Substitutions in a minibinder against an IclR family regulator

The target was an IclR family transcriptional regulator from Actinomycetes.

Target sequence: MGADAHQILGELVEELGETANLAILVGDQAQYVAQVPSRNMMRTFTEVGRRVDLYSTGVGKALLAQLGDEAARSAIRNCGFAPLTRYTITTAPALFEELRAIRERGYALDEQEQELGVRCVAVTIPTPELADIAMSISGPITRLTDDMVARAVPLLHSCAERLAAQIGHGLRAQ

Starting binder: NDLRAEFRRLLRTMNDEDLRIVRVLARIFGLPVDDDGDFDFEFDNDDEYIRFRRFMRSLRLVLRARRQ

The two are predicted to dock like this:
Amino acid sequence: MGADAHQILGELVEELGETANLAILVGDQAQYVAQVPSRNMMRTFTEVGRRVDLYSTGVGKALLAQLGDEAARSAIRNCGFAPLTRYTITTAPALFEELRAIRERGYALDEQEQELGVRCVAVTIPTPELADIAMSISGPITRLTDDMVARAVPLLHSCAERLAAQIGHGLRAQ
Amino acid sequence: NDLRAEFRRLLRTMNDEDLRIVRVLARIFGLPVDDDGDFDFEFDNDDEYIRFRRFMRSLRLVLRARRQ
């Protein structure tokens, strides 16, 4: 019996205490498709089905970084770069510099760019056949500190690899 | 049972991109998807039904957002 997405996300929440999400790339946006919420009453404002911009979110920047530069430029062509906070990246050159950094370090950070007081850490699921899925945790900056991010990154990569293995094999008899 | 009938009704309205999304979601929620596009899902136990229910919830919300 293989783990499904909710079980994997549940393990992240058990270990880290913050809301865990999956999002997929749909057109020029990311869309949340699975979530296990933090047990804390104060938690991120995201819901399954919600569509979010790529340039300003952890899941979105993770997805963009996985695309080649041509595909990423196409995906953000009409995004408008609205300054959602004073931390939002508002130009294409700055965004592509951030995407380069994301590719190098292996994870994306939303540093209050979508919403003041909120951070997100995101990775992509390593499956070439379905290279448009991101996994994340998100929470308030008072809990999702630099130390927590450092702890979260290897857990996110491990969970992403487990999900990739499940997606690659499907549910056919293994 | 009523969810399977709803899924079949939704399939009749789907374009190729919708079907791609169904395949991705089915794999995410651990449901079998046939290479020929057969989306009949079996429910042999409560865990499979729970996964299908979560899949359907996500699919409804994704399709609603795409069609607006």

All structures and binding outcomes here are computational predictions, not assay results.

The first design changed the binder's valine 33 to alanine in a loop, and arginine 51 to methionine and arginine 54 to isoleucine in helix 3. Val33 had no stable contact, while the arginines lay against target Asp4 and His6, respectively. The predicted effect was strongly negative. Ala33 gained a backbone hydrogen bond to target Gln174 and Met51 still met Asp4, but Ile54 lost His6. Removing positive charge near Asp4 may also have hurt.

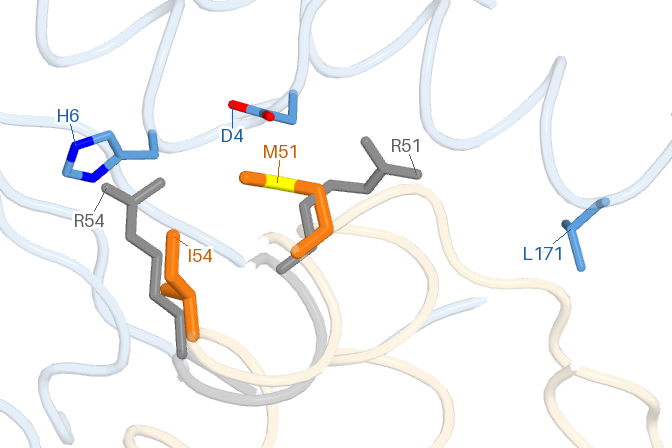
Arginine 51 to methionine and arginine 54 to isoleucine near target Asp4 and His6, with old side chains gray, new ones orange and target residues blue. In every panel, a dashed line is a polar contact in that particular model; the discussion ignores those that don't recur across predictions.

The starting binder remained the parent for leucine 25 to tyrosine (helix 2), leucine 31 to threonine (loop) and leucine 61 to lysine (helix 3). Leu25 rested on target Val33, Leu61 on target Val48, and Leu31 had no lasting contact. By the model, this design was far less likely to bind. It could not be placed reliably, perhaps because tyrosine crowded Val33.

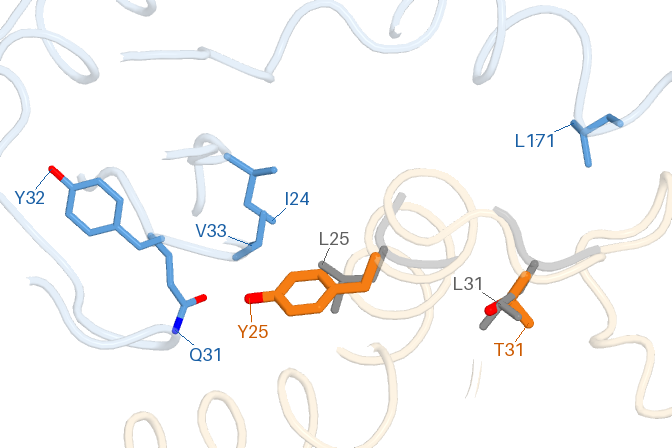
Leucine 25 to tyrosine and leucine 31 to threonine, with target Ile24, Val33 and Leu171.

Next came proline 32 to asparagine in the loop, with arginine 53 to glutamate and arginine 57 to tyrosine in helix 3. Pro32 grazed target Leu171, Arg57 grazed target Val48, and Arg53 had no regular partner. The predicted effect was neutral, so the parent stayed. Asn32 brushed target Gly170, Tyr57 brushed Val48 and Glu53 remained free, suggesting tolerant, peripheral positions.

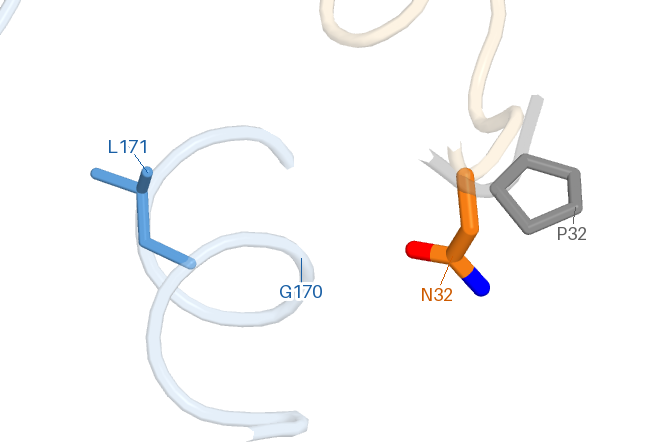
Proline 32 to asparagine beside target Gly170 and Leu171.

Valine 62 to alanine shortened a helix 3 side chain that sat against target Gln31. The model judged this design less likely to bind. Alanine hardly reached Gln31, so the missing methyl groups had probably supplied useful packing.

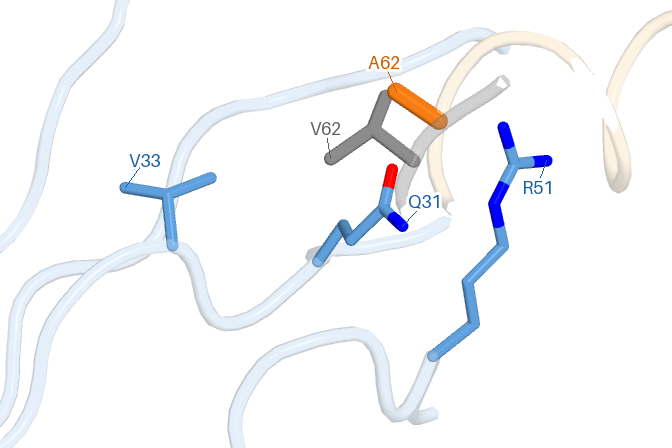
Valine 62 to alanine, with target Gln31, Val33 and Arg51.

Another helix 3 design combined arginine 54 to leucine, arginine 57 to leucine and arginine 66 to valine. In that order, the arginines met target His6, skimmed Val48 and lay against Val26. The predicted effect was negative. Leu54 only grazed His6, Leu57 lost contact, and Val66 just brushed target Gln31 and Arg51. The shorter side chains may have lacked reach.

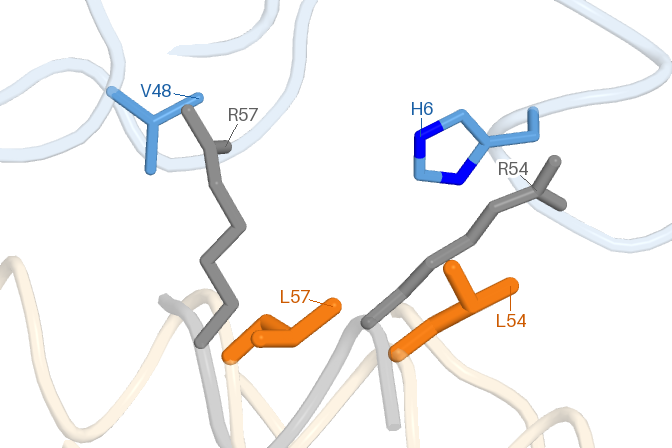
Arginines 54 and 57 to leucine near target His6 and Val48.

Isoleucine 28 to aspartate altered a helix 2 residue that nestled against target Ile133 and formed a backbone-to-backbone hydrogen bond with target Ala5. This substitution alone had a large negative predicted effect. No dependable binding arrangement emerged, probably because burying a carboxylate among hydrophobic side chains costs it its water.

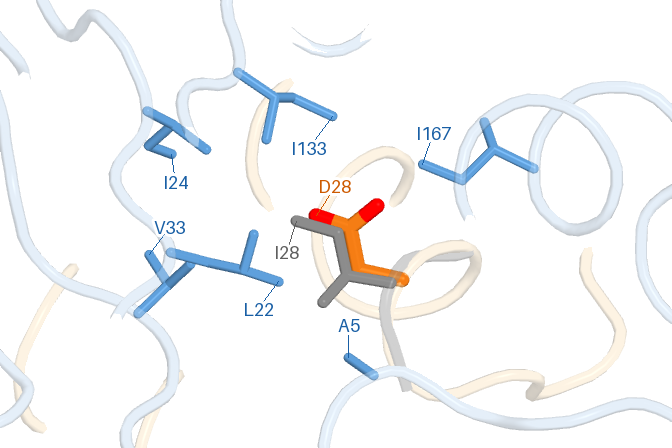
Isoleucine 28 to aspartate, overlaid on the parent's pose, with target Ala5, Leu22 and Ile133.

Isoleucine 28 to glycine was then combined with valine 62 to leucine and alanine 65 to valine, both in helix 3. The original residues touched target Ile133, Gln31 and Arg51, respectively. Binding became far less likely, by the model. The binder's position was uncertain. Glycine would leave a hydrophobic site empty and loosen the helix, though the other substitutions may have contributed.

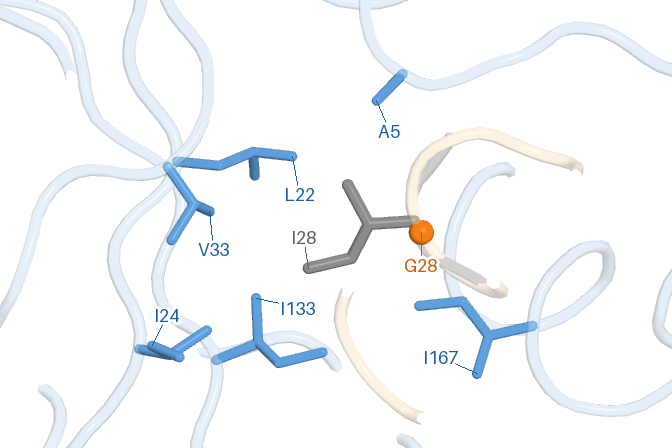
Isoleucine 28 to glycine, overlaid on the parent's pose, with target Leu22, Ile24 and Ile133.

The following design took phenylalanine 29 to tyrosine in helix 2, and arginines 51 and 57 to isoleucine. Phe29 lay on target Ala34, Arg51 met Asp4, and Arg57 skimmed Val48. The predicted effect came out negative. Tyr29 contacted target His6 instead, and neither isoleucine held a contact. Binder Arg27 gained target Leu130, but Ile28 lost its hydrogen bond to Ala5, so the added hydroxyl may have shifted the end of helix 2.

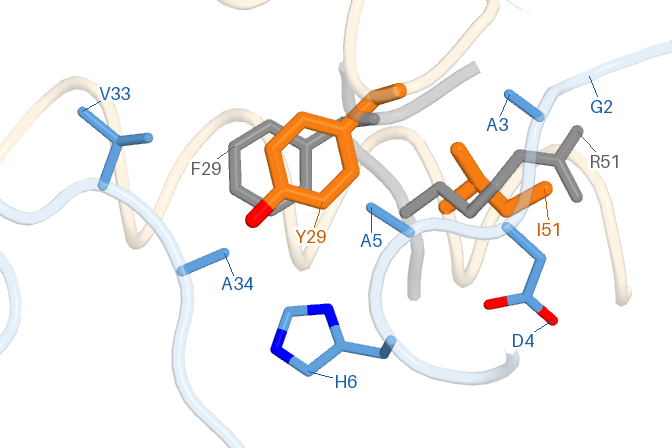
Phenylalanine 29 to tyrosine and arginine 51 to isoleucine, with target Asp4, His6 and Ala34.

Isoleucine 28 to asparagine came with glycine 30 to tyrosine in the adjoining loop and arginine 51 to lysine. Ile28 contacted target Ala5 and Ile133, Gly30 grazed Gln166, and Arg51 met Asp4. The model rated the design much less likely to bind. It yielded no trustworthy complex. A polar amide probably suited the Ile133 site poorly, and the turn may have needed glycine's flexibility.

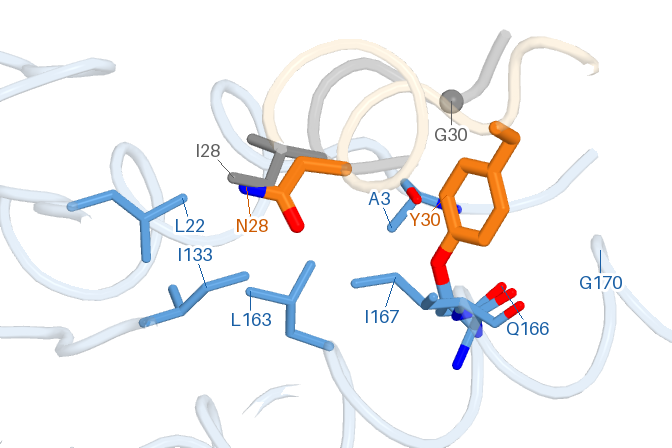
Isoleucine 28 to asparagine and glycine 30 to tyrosine, with target Ile133, Gln166 and Ile167.

Leucine 61 to tyrosine put an aromatic ring where leucine had met target Val48. Predicted binding was essentially unchanged, and the parent was retained. Tyr61 touched target Val48 and Gly49 and made a backbone hydrogen bond to Gln31, while binder Val62 traded Gln31 for target Ile24. Gains and losses may have cancelled.

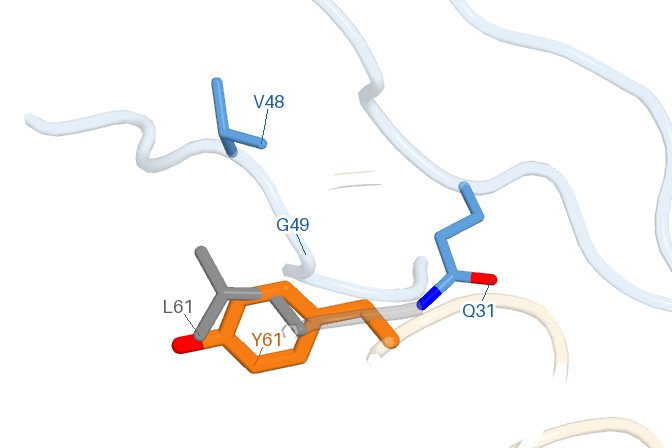
Leucine 61 to tyrosine beside target Gln31, Val48 and Gly49.

Valine 62 to leucine, now alone, enlarged the side chain facing target Gln31. Its predicted effect was negative. Leu62 kept that contact, but binder Val24 lost target Ile133, as though the extra bulk had nudged the binder. With alanine also unfavorable, valine seemed the best fit of those tried.

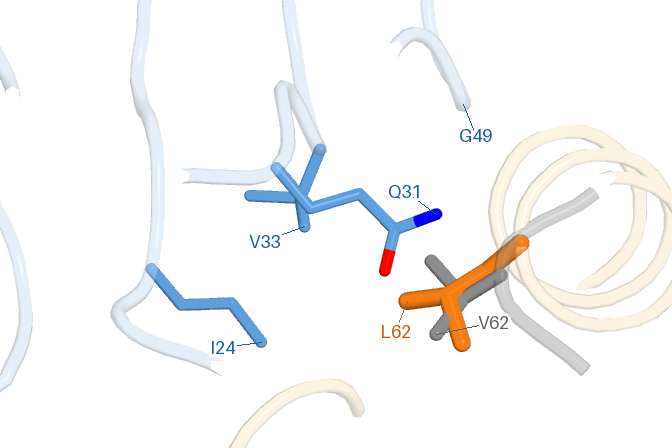
Valine 62 to leucine, with target Ile24, Gln31 and Val33.

Leucine 61 to lysine was also tested alone, again replacing the contact with target Val48. By the model, this design was more likely to bind, and it became the parent. Lys61 still lay against Val48, so the contacts did not explain the gain. Its hydrocarbon stem may have served for packing while its charge stayed in water. The second design's loss therefore probably came from position 25, position 31 or both.

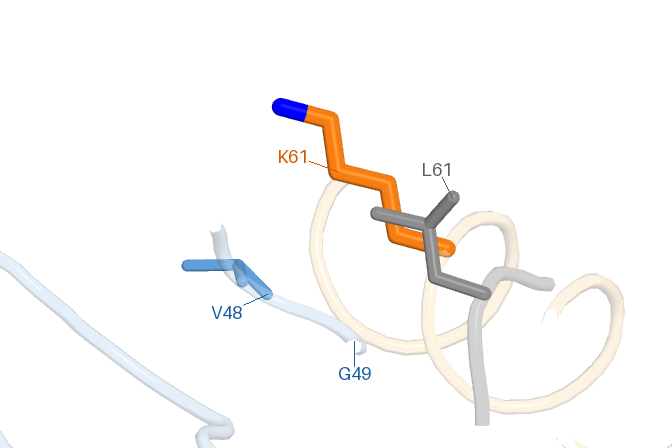
Leucine 61 to lysine beside target Val48 and Gly49.

This parent received isoleucine 28 to lysine, glycine 30 to leucine and, in helix 3, aspartate 47 to methionine. Ile28 sat against target Ile133, Gly30 grazed Asp4 and Gln166, and Asp47 grazed Met1 and Gln7. The predicted effect was heavily negative. The model found no convincing placement, consistent with a hydrophobic site rejecting charge, although position 28 was not isolated here.

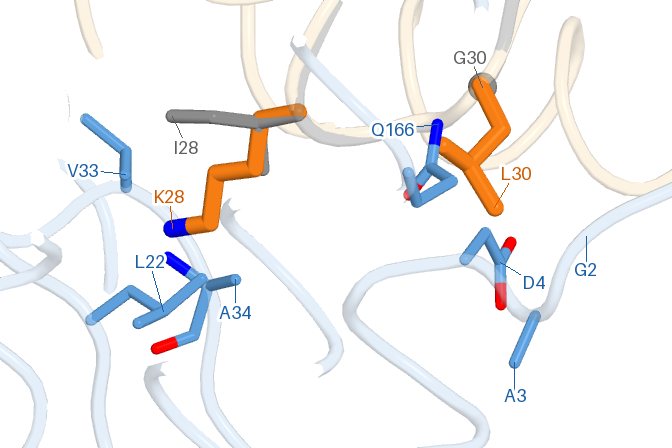
Isoleucine 28 to lysine and glycine 30 to leucine, overlaid on the parent's pose, with target Asp4, Leu22 and Gln166.

The Lys61 parent next took alanine 5 to glycine (helix 1), valine 24 to lysine (helix 2) and arginine 66 to leucine. Ala5 had no stable contact, Val24 touched target Ile133, and Arg66 by now only brushed target Val26, Gln31 and Arg51. The predicted effect was positive, and all three were carried forward. Lys24 lay along target Ile24, Asp132 and Ile133, forming a salt bridge with Asp132. Leu66 settled against the residues arginine had brushed, possibly also easing repulsion from target Arg51. Gly5 remained free. Either lysine or leucine could have driven the gain.

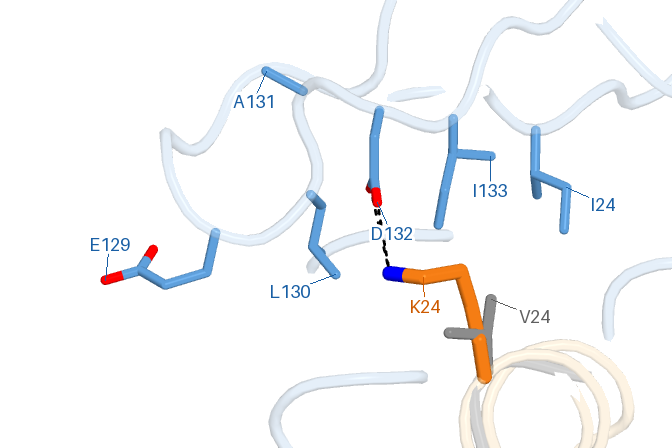
Valine 24 to lysine, with target Ile24, Asp132 and Ile133.

A helix 2 design then combined arginine 27 to isoleucine, isoleucine 28 to leucine and phenylalanine 29 to tryptophan. Arg27 touched target Ile167 and hydrogen bonded through its backbone to Gln166, Ile28 contacted Ala5 and Ile133, and Phe29 covered Ala34. The model found it less likely to bind than its parent. Ile27 kept Ile167 but lost the hydrogen bond, a possible cause. Leu28 kept its contacts and added target Leu22 and Leu163, Trp29 stayed on Ala34, and binder Ile21 gained target Ile24. Extra hydrophobic contact was evidently not enough.

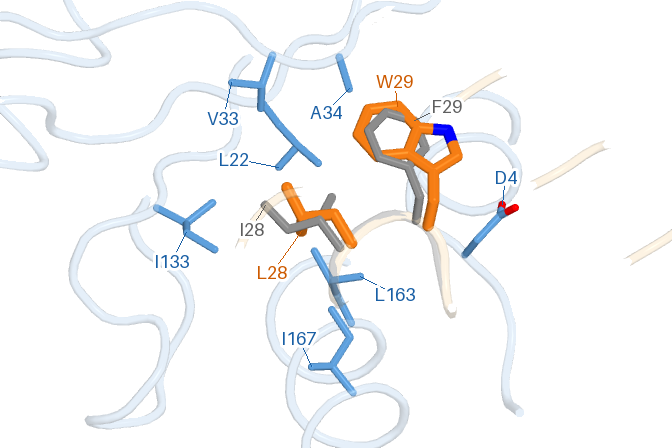
Isoleucine 28 to leucine and phenylalanine 29 to tryptophan, with target Leu22, Ala34, Ile133 and Leu163.

The best design overall carried Gly5, Lys24, Lys61 and Leu66. It was predicted to be far more likely to bind than the starting binder, with a confidently modelled interface.

Final binder: NDLRGEFRRLLRTMNDEDLRIVRKLARIFGLPVDDDGDFDFEFDNDDEYIRFRRFMRSLRKVLRALRQ

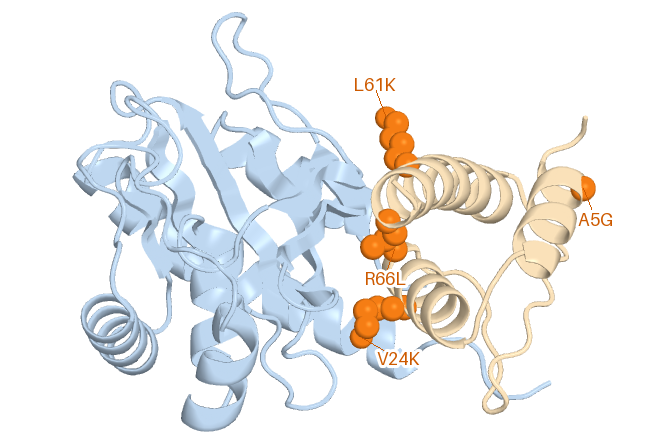
The final complex, with the target pale blue, the binder pale orange and the substituted side chains as orange spheres.

For this target, the predictions favored a hydrophobic face on binder helix 2, with Ile21, Leu25, Ile28 and Phe29 against target Val26, Val33, Ile133 and Ala34, respectively. Beside it, the best design had Lys24 pairing with target Asp132 and Arg27 against Ile167. On helix 3, they favored valine at 62 near target Gln31, lysine at 61 over Val48 and, in combination, leucine at 66 near Val26, with Ser58 hydrogen bonding to the target's Val33 backbone. They argued against charged, polar or absent side chains at binder position 28 and against resizing Val62. Replacing binder Arg51 or Arg54 also looked unfavorable, though that evidence came only from combined substitutions.